# Fitting a helical minibinder to a DUF7793 domain

A binding site that mixes greasy side chains with polar and charged ones poses a chemical problem: a partner must cover the former while leaving the latter access to water or to new hydrogen bonds. Here that site belongs to a DUF7793 domain-containing protein from Candidatus Amesbacteria. Every structure and binding outcome below is computed rather than measured.

Target sequence: MPNQVFLGEDGFIHNIVQGDQDATAAQYIHDQTVKLASQLSVSNRPIKILSDLTDIGKVDSNARRIASNIIQETEVNKVAIFGGNRLMRHMVNLVIKATGKTDRVRYFDAFDQAISWLKS

Starting binder, 93 residues: NFLSSAASILALILIFVYAFNNGDFKAFGEAIERLLEGSDSEEVKRFRRKYADFYEEYKRIKDSGDEDAKERLMEKFERLLEELADILERLNQ

Co-folded model of the target and the binder:
């Protein structure tokens, strides 16, 4: 079950994070997201990202190491995150609050709420 | 720019998910300290003590057969995460 990263007809970058995450999976999400964000930037379009964690599995030590080494300074208009369980919600909110960007990054219970916010 | 702290939102989430999935609450605490970097307020000091108490309790009961104690500990962990989120919100305005 590979991760999916694509630019939707809605104009948003979709990250579908599914299954167990190893180093290859984590690198794929990063590289494809950066690629699509660069395409939007060159076209002077807002970078809006929707991340779906509904079916995320276990994260191994190699994925964690890749994630720790990823440094990205990409200007992003909005990031909506949905899916996952109650503890995932807490961990995601922790990260959001730590960045100080609570008006640009938000967690939602469902796809429709996330889409509505990205459109606003 | 919302990712100026050297890691993407997804990257930070994966770090926390890894630590939690493996029961590595020492690594989880180290990740928390990266988020609290630079703060020495009284509420942050109090939180550090609460997390240390949680971690010591976790070490005592993780291999026990007392499932009720484990459940209560995980409820405590959730409340610690809620408290931390409130602290971080105040630190970042």
């Amino acid at each position: 079950m590979p991760n999916q990263v694509f630019l939707g007809e809605d104009g948003f970058i979709h990250n579908i994070v599914q299954g167990d995450q190893d180093a290859t999976a984590a690198q794929y999400i990063h590289d494809q997201t950066v690629k699509l964000a660069s395409q939007l930037s060159v076209s002077n379009r807002p970078i809006k990202i929707l991340s779906d964690l509904t079916d995320i599995g276990k994260v191994d030590s190699n994925a964690r190491r890749i994630a720790s080494n990823i440094i990205q300074e990409t200007e992003v208009n909005k990031v909506a995150i949905f899916g996952g369980n109650r503890l995932m919600r807490h961990m995601v909110n922790l990260v959001i609050k730590a960045t100080g960007k609570t008006d640009r990054v938000r967690y939602f219970d469902a796809f429709d709420q996330a889409i509505s916010w990205l459109k606003s | 720019n919302f990712l100026s702290s050297a890691a993407s939102i997804l990257a930070l989430i994966l770090i926390f998910v890894y630590a939690f999935n493996n029961g590595d609450f020492k690594a989880f605490g180290e990740a928390i300290e990266r988020l609290l970097e630079g703060s020495d307020s009284e509420e942050v000091k109090r939180f550090r003590r609460k997390y240390a108490d949680f971690y010591e309790e976790y070490k005592r009961i993780k291999d026990s057969g007392d499932e009720d104690a484990k459940e209560r500990l995980m409820e405590k962990f959730e409340r610690l995460l809620e408290e931390l989120a409130d602290i971080l919100e105040r630190l970042n305005q």

The binder meets the target mainly through helices 1 and 4. Each variant is made from, and compared with, the best design so far, called the parent. Mutations always refer to the binder.

## Nonpolar positions on helices 1 and 4

A6, in helix 1, has no steady contact with the target. Does A6L retain, exceed or fall short of the parent's binding? It is predicted to retain it, and the parent stays. The leucine only grazes target V79, and binder L88 picks up target L94, apparently too little to matter.

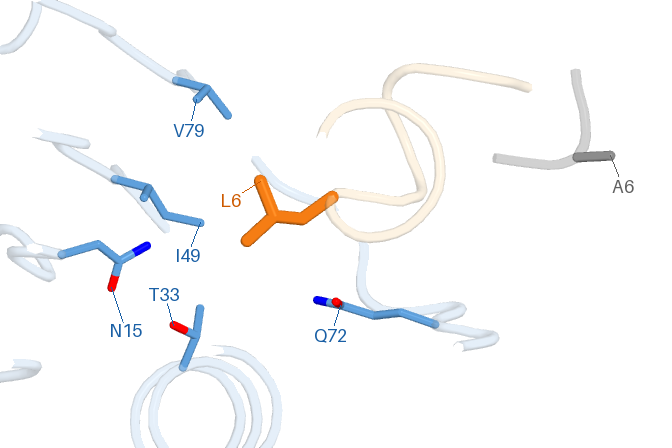
A6L near target I49, Q72 and V79, with the old binder laid onto the new pose; old side chains are gray, new ones orange and target residues blue. Each close-up shows one of several predicted models, with close polar atoms joined by dashes; the description keeps to bonds found in a majority of the models.

V17, further along helix 1, rests against target V59, M88 and M91. Should V17Y be considered a gain-of-binding variant? No, predicted binding is neutral, so valine stays. Tyrosine meets the same partners, while binder L88 gains a contact and L14, E78 and L81 lose some. The ring seems to fit without adding anything.

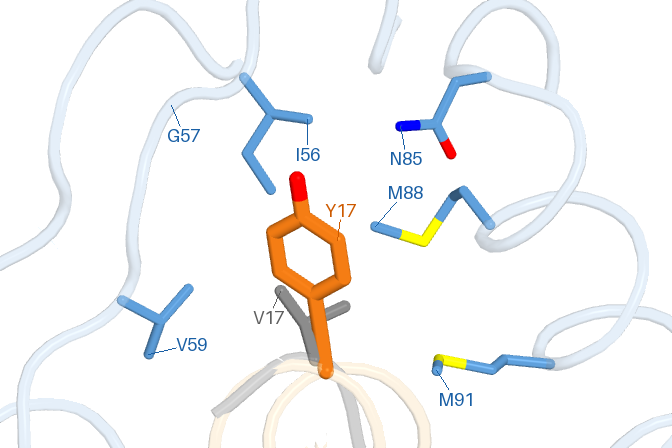
V17Y with target V59, M88 and M91.

L84, in helix 4, leans on target L94. Is L84M predicted to be the better binder? No, it is predicted worse, and the complex cannot be placed reliably. Methionine is longer and more flexible and may fit less neatly, but no contacts are available to check this.

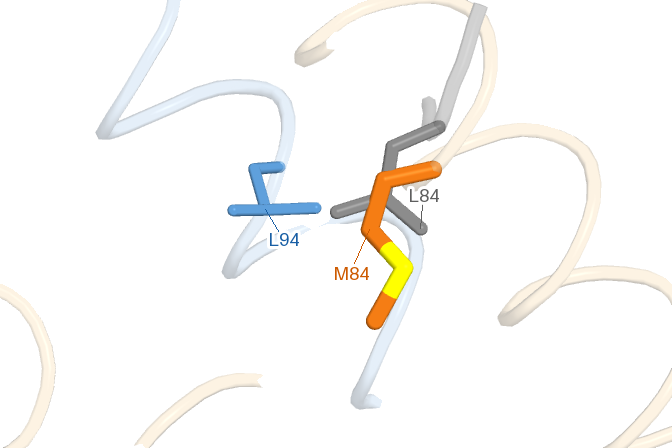
L84M beside target L94.

## The binder's N-terminal end

L10, in helix 1, only brushes target N15, I29 and S51. What outcome should we expect from L10Q? Binding is likely improved, and this variant becomes the parent. Glutamine hydrogen-bonds to target S51, and binder L88 gains target L94. An amide plausibly suits these partly polar surroundings better than leucine does.

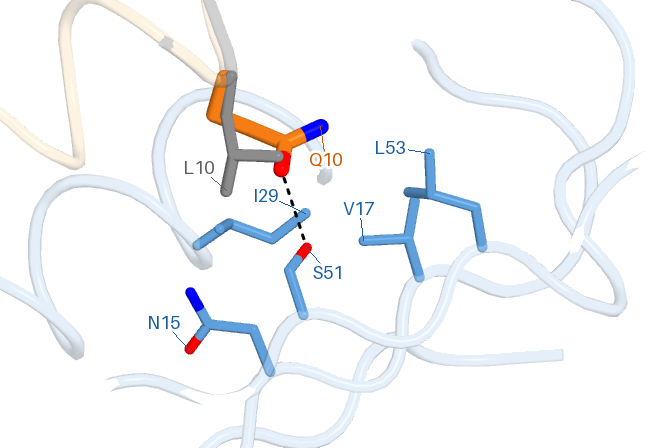
L10Q among target N15, I29 and S51.

S4, in the loop before helix 1, lightly touches target T74 and V76. Does S4T match, beat or trail the parent? It beats it in the prediction and is carried forward with L10Q. Threonine adds only a faint contact with target K101. Its branched side chain may steady the loop, though the contacts hardly explain the gain.

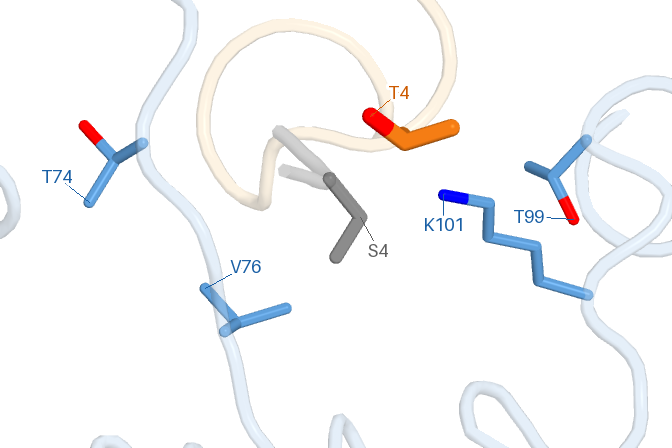
S4T near target T74, V76 and K101.

## Around target L94

I32, in helix 2, makes no lasting target contact. Does I32L count as a gain in binding? No, it loses a great deal of predicted binding and is dropped. Leucine just reaches target L94, which cannot account for the loss. Moving the side chain's branch may disturb the binder's own packing.

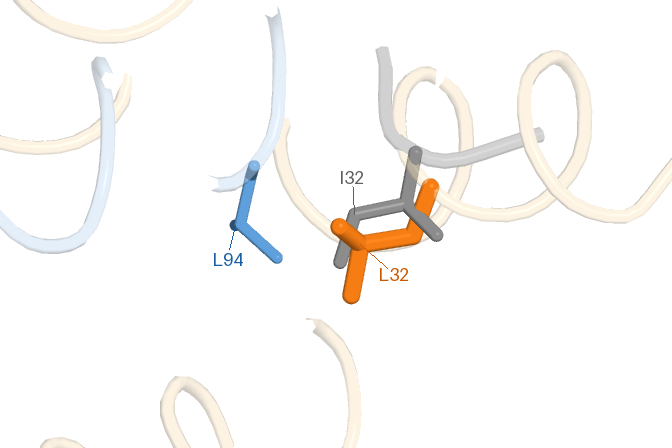
I32L beside target L94.

A85, in helix 4, skims target L94 and K97. Is A85Q predicted to bind better? No, it is predicted worse and is set aside. Yet glutamine hydrogen-bonds to target H90, including its backbone, and lies against N93 and L94, while binder S5 and A6 gain contacts too. Burying an amide may cost more than those bonds repay.

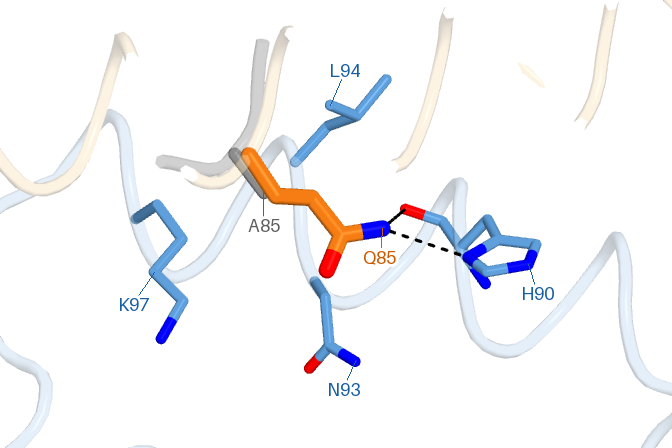
A85Q with target H90, N93, L94 and K97.

## The middle of helix 1

A11 sits against target A67. How is A11S expected to compare with the parent? It is likely impaired, so the parent stands. Serine keeps that contact, hydrogen-bonds to the A67 backbone and reaches target I70. Binder V17 gains target M91, but F16 loses target L94. In this setting, the bond may not offset the hydroxyl's lost water and the shifted packing.

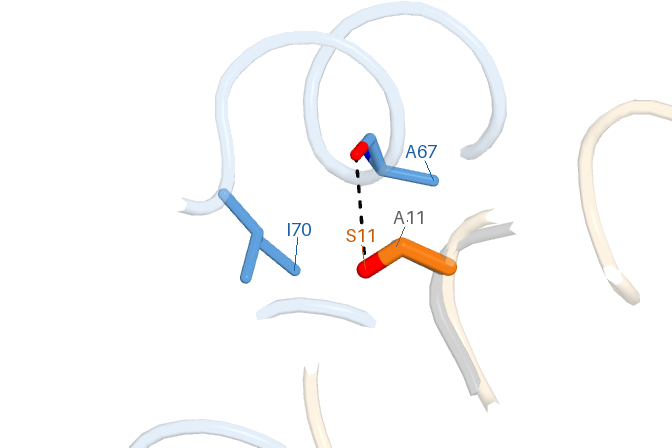
A11S against target A67 and I70.

In the current parent, V17 contacts target V59 and M88. Does V17L keep, raise or lower binding? The prediction is lower, and valine again stays. Leucine holds both partners and adds target M91. Since the larger tyrosine was tolerated earlier, size alone is an unlikely cause, and the contacts leave this loss unexplained.

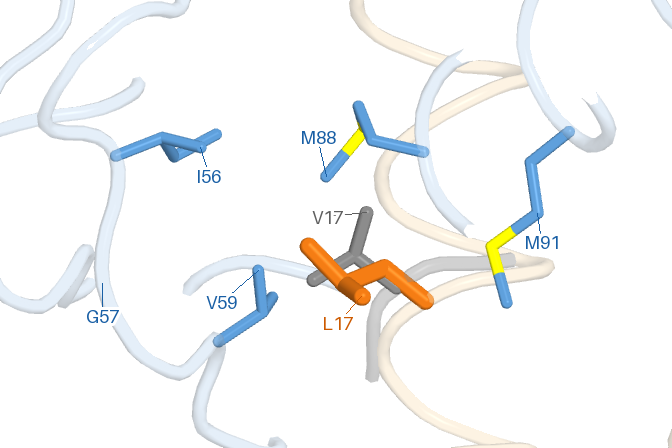
V17L with target V59, M88 and M91.

I15 touches target S68, F16 covers M91, L94 and V95, and A85 skims L94 and K97. Should I15L/F16L/A85Q be considered a gain? No, the predicted loss is large, with no dependable pose, and it is rejected. Removing the ring may uncover a greasy patch, but A85Q was already unfavorable alone, and neither leucine is tested separately.

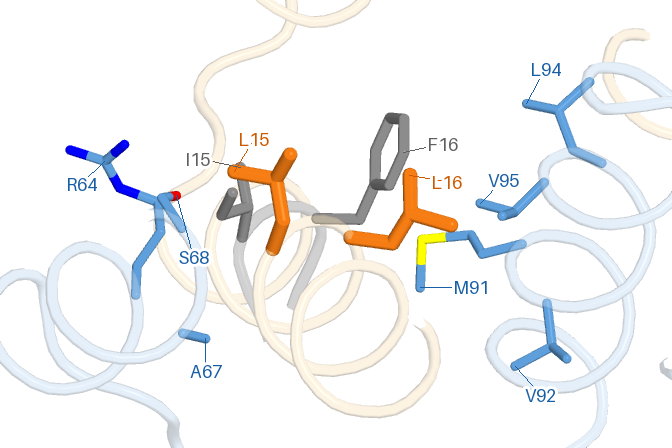
I15L and F16L near target S68, M91, L94 and V95.

## The end of helix 4 and the length of helix 1

E89, in helix 4, lies against target K97 and forms a salt bridge with it. Is E89K the better predicted binder? No, it is predicted far worse and yields no trustworthy complex. Glutamate stays. The likely reason is that charge reversal turns attraction into repulsion between lysines.

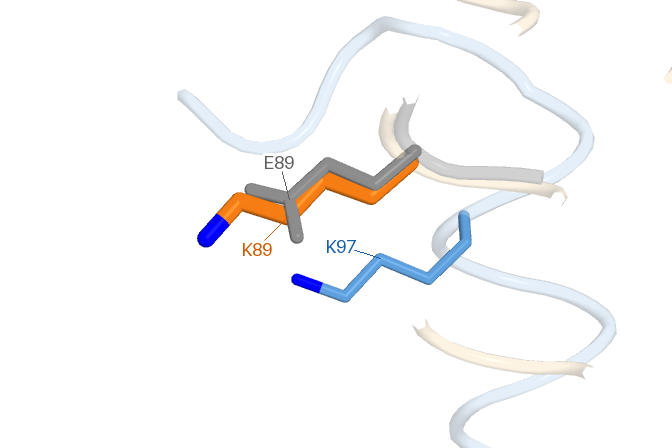
E89K beside target K97, with the variant laid onto the earlier design's pose.

S8, in helix 1, makes glancing contact with target Q72. What should we expect of S8H? Binding is likely much impaired, and serine is kept. Histidine presses on target I70 and hydrogen-bonds to its backbone, while binder I9 gains target V79. These additions do not explain the loss, though the ring may crowd the target loop.

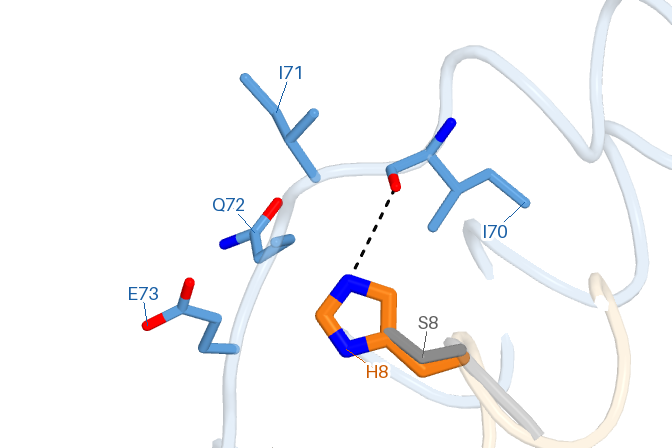
S8H along target I70, I71, Q72 and E73.

F16 covers target M91, L94 and V95, and E89 pairs with K97. N92, near the end of helix 4, bonds to the target's K97 backbone and touches G100. Does F16Q/E89Q/N92T retain, exceed or fall short of the parent? It falls far short in the prediction, has no reliable pose and is discarded. It removes an aromatic ring, a negative charge and a bonding amide together, so any could be responsible.

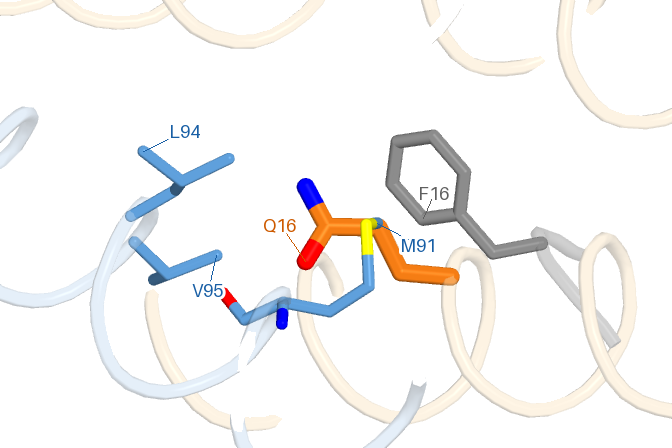
F16Q facing target M91, L94 and V95.

On helix 1, L14 meets target V59 and A67, F16 meets M91, L94 and V95, and F20 meets L87 and M91. Is L14V/F16R/F20Y a gain-of-binding variant? No, predicted binding drops steeply, the placement is uncertain, and the parent remains. Arginine on a hydrophobic patch is a natural suspect, but the smaller valine or the tyrosine hydroxyl could contribute.

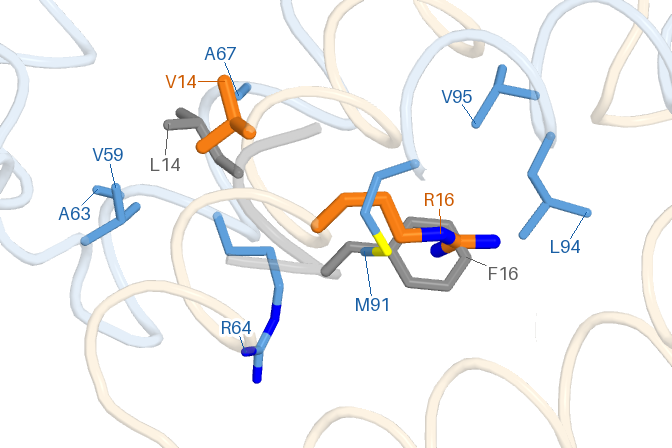
L14V and F16R near target V59, A67, M91, L94 and V95.

A7, early in helix 1, rests on target Q72. Is A7D predicted to be stronger? No, it is predicted far weaker, so alanine stays. Aspartate keeps Q72 and hydrogen-bonds to target H30; binder N92 gains a bond to the target's A98 backbone, while F16 loses target L94. Partly burying a charge probably costs more than the bonds return.

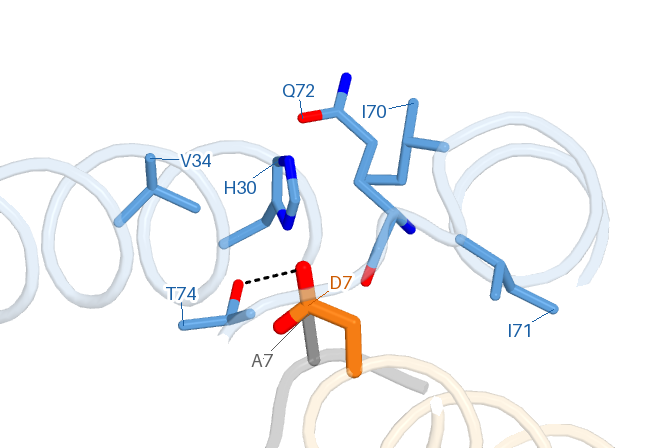
A7D near target H30, I70 and Q72.

## Across both interface helices

F2, in the opening loop, has no consistent target partner. E78, in helix 4, contacts target R86, L87 and H90 and forms a salt bridge with R86, while L84 leans on L94. What is the expected outcome of F2Y/E78W/L84I? Binding is likely severely impaired, no credible pose emerges, and it is not kept. Tryptophan cannot replace the salt bridge, a plausible cause that cannot be separated from the other mutations.

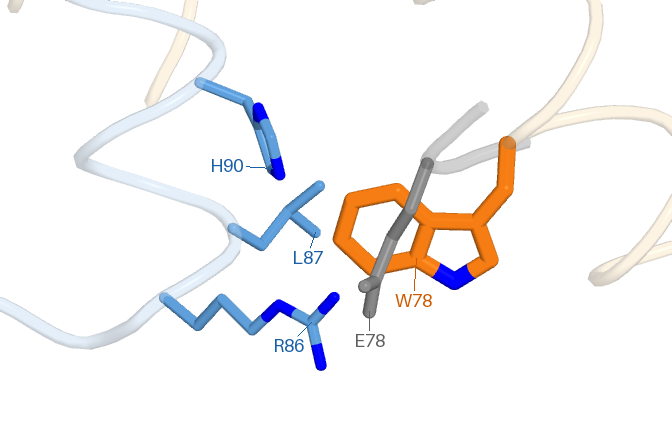
E78W near target R86, L87 and H90.

A11 touches target A67, L14 touches V59 and A67, and L84 touches L94. Does A11S/L14F/L84A match, beat or trail the parent? It is predicted to beat it, and all three mutations are adopted. Phenylalanine spreads across target Q21, A26, V59, A63 and A67. Serine bonds to the A67 backbone, and A84 only grazes L94. Binder V17 gains target M91, while Q10 loses its bond to target S51 and L35 loses target L94.

The ring may fill space that leucine left open, but neither L14F nor L84A is tested alone. A11S was unfavorable by itself, so it is either a tolerated cost or a better fit in this company.

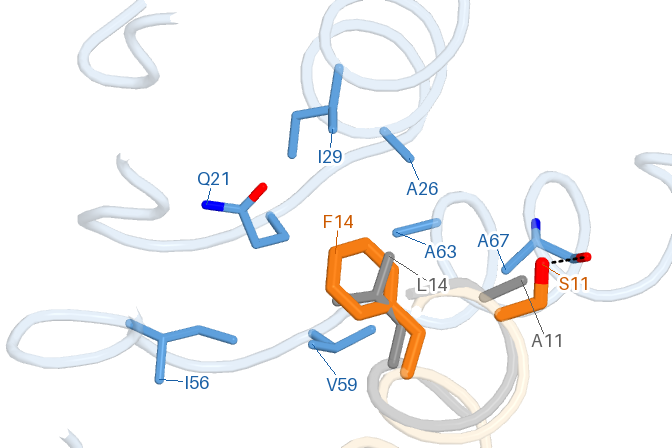
L14F and A11S among target Q21, A26, V59, A63 and A67.

## What this target wants

The best design is S4T/L10Q/A11S/L14F/L84A, with a confidently modelled interface and far better predicted binding than the start.

Final sequence: NFLTSAASIQSLIFIFVYAFNNGDFKAFGEAIERLLEGSDSEEVKRFRRKYADFYEEYKRIKDSGDEDAKERLMEKFERLLEEAADILERLNQ

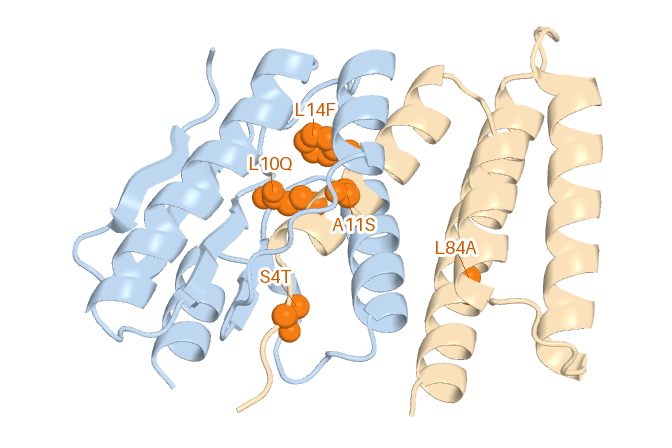
The final complex, with the target pale blue, the binder pale orange and side chains that differ from the start as orange spheres.

The predictions favor a largely hydrophobic helix 1. Binder L12, I13 and F16 cover the target helix around V95, while F14, V17 and Y18 surround target V59. Phenylalanine at 14 belongs to the best combination, and every variant replacing F16 fares far worse, although always with other mutations. At 17, larger side chains offer no advantage over valine.

Near the N-terminus, they favor threonine at 4 and glutamine at 10. In the final model, T4 makes a backbone hydrogen bond with target V76, and Q10 rests on target I29, so its earlier bond to S51 appears dispensable.

On helix 4, they favor keeping E89 opposite target K97 and, less certainly, E78 opposite R86. Binder L81, A85 and L88 supply nonpolar cover along target H90, L94 and A98, and N92 bonds to the target backbone. Alanine serves at 84 in the best combination.

The predictions argue against a positive charge at 89, aspartate at 7, histidine at 8, methionine at 84, glutamine at 85 and leucine at 32. Several of these add hydrogen bonds and still lose, so judge each new bond against the room and the water it may cost.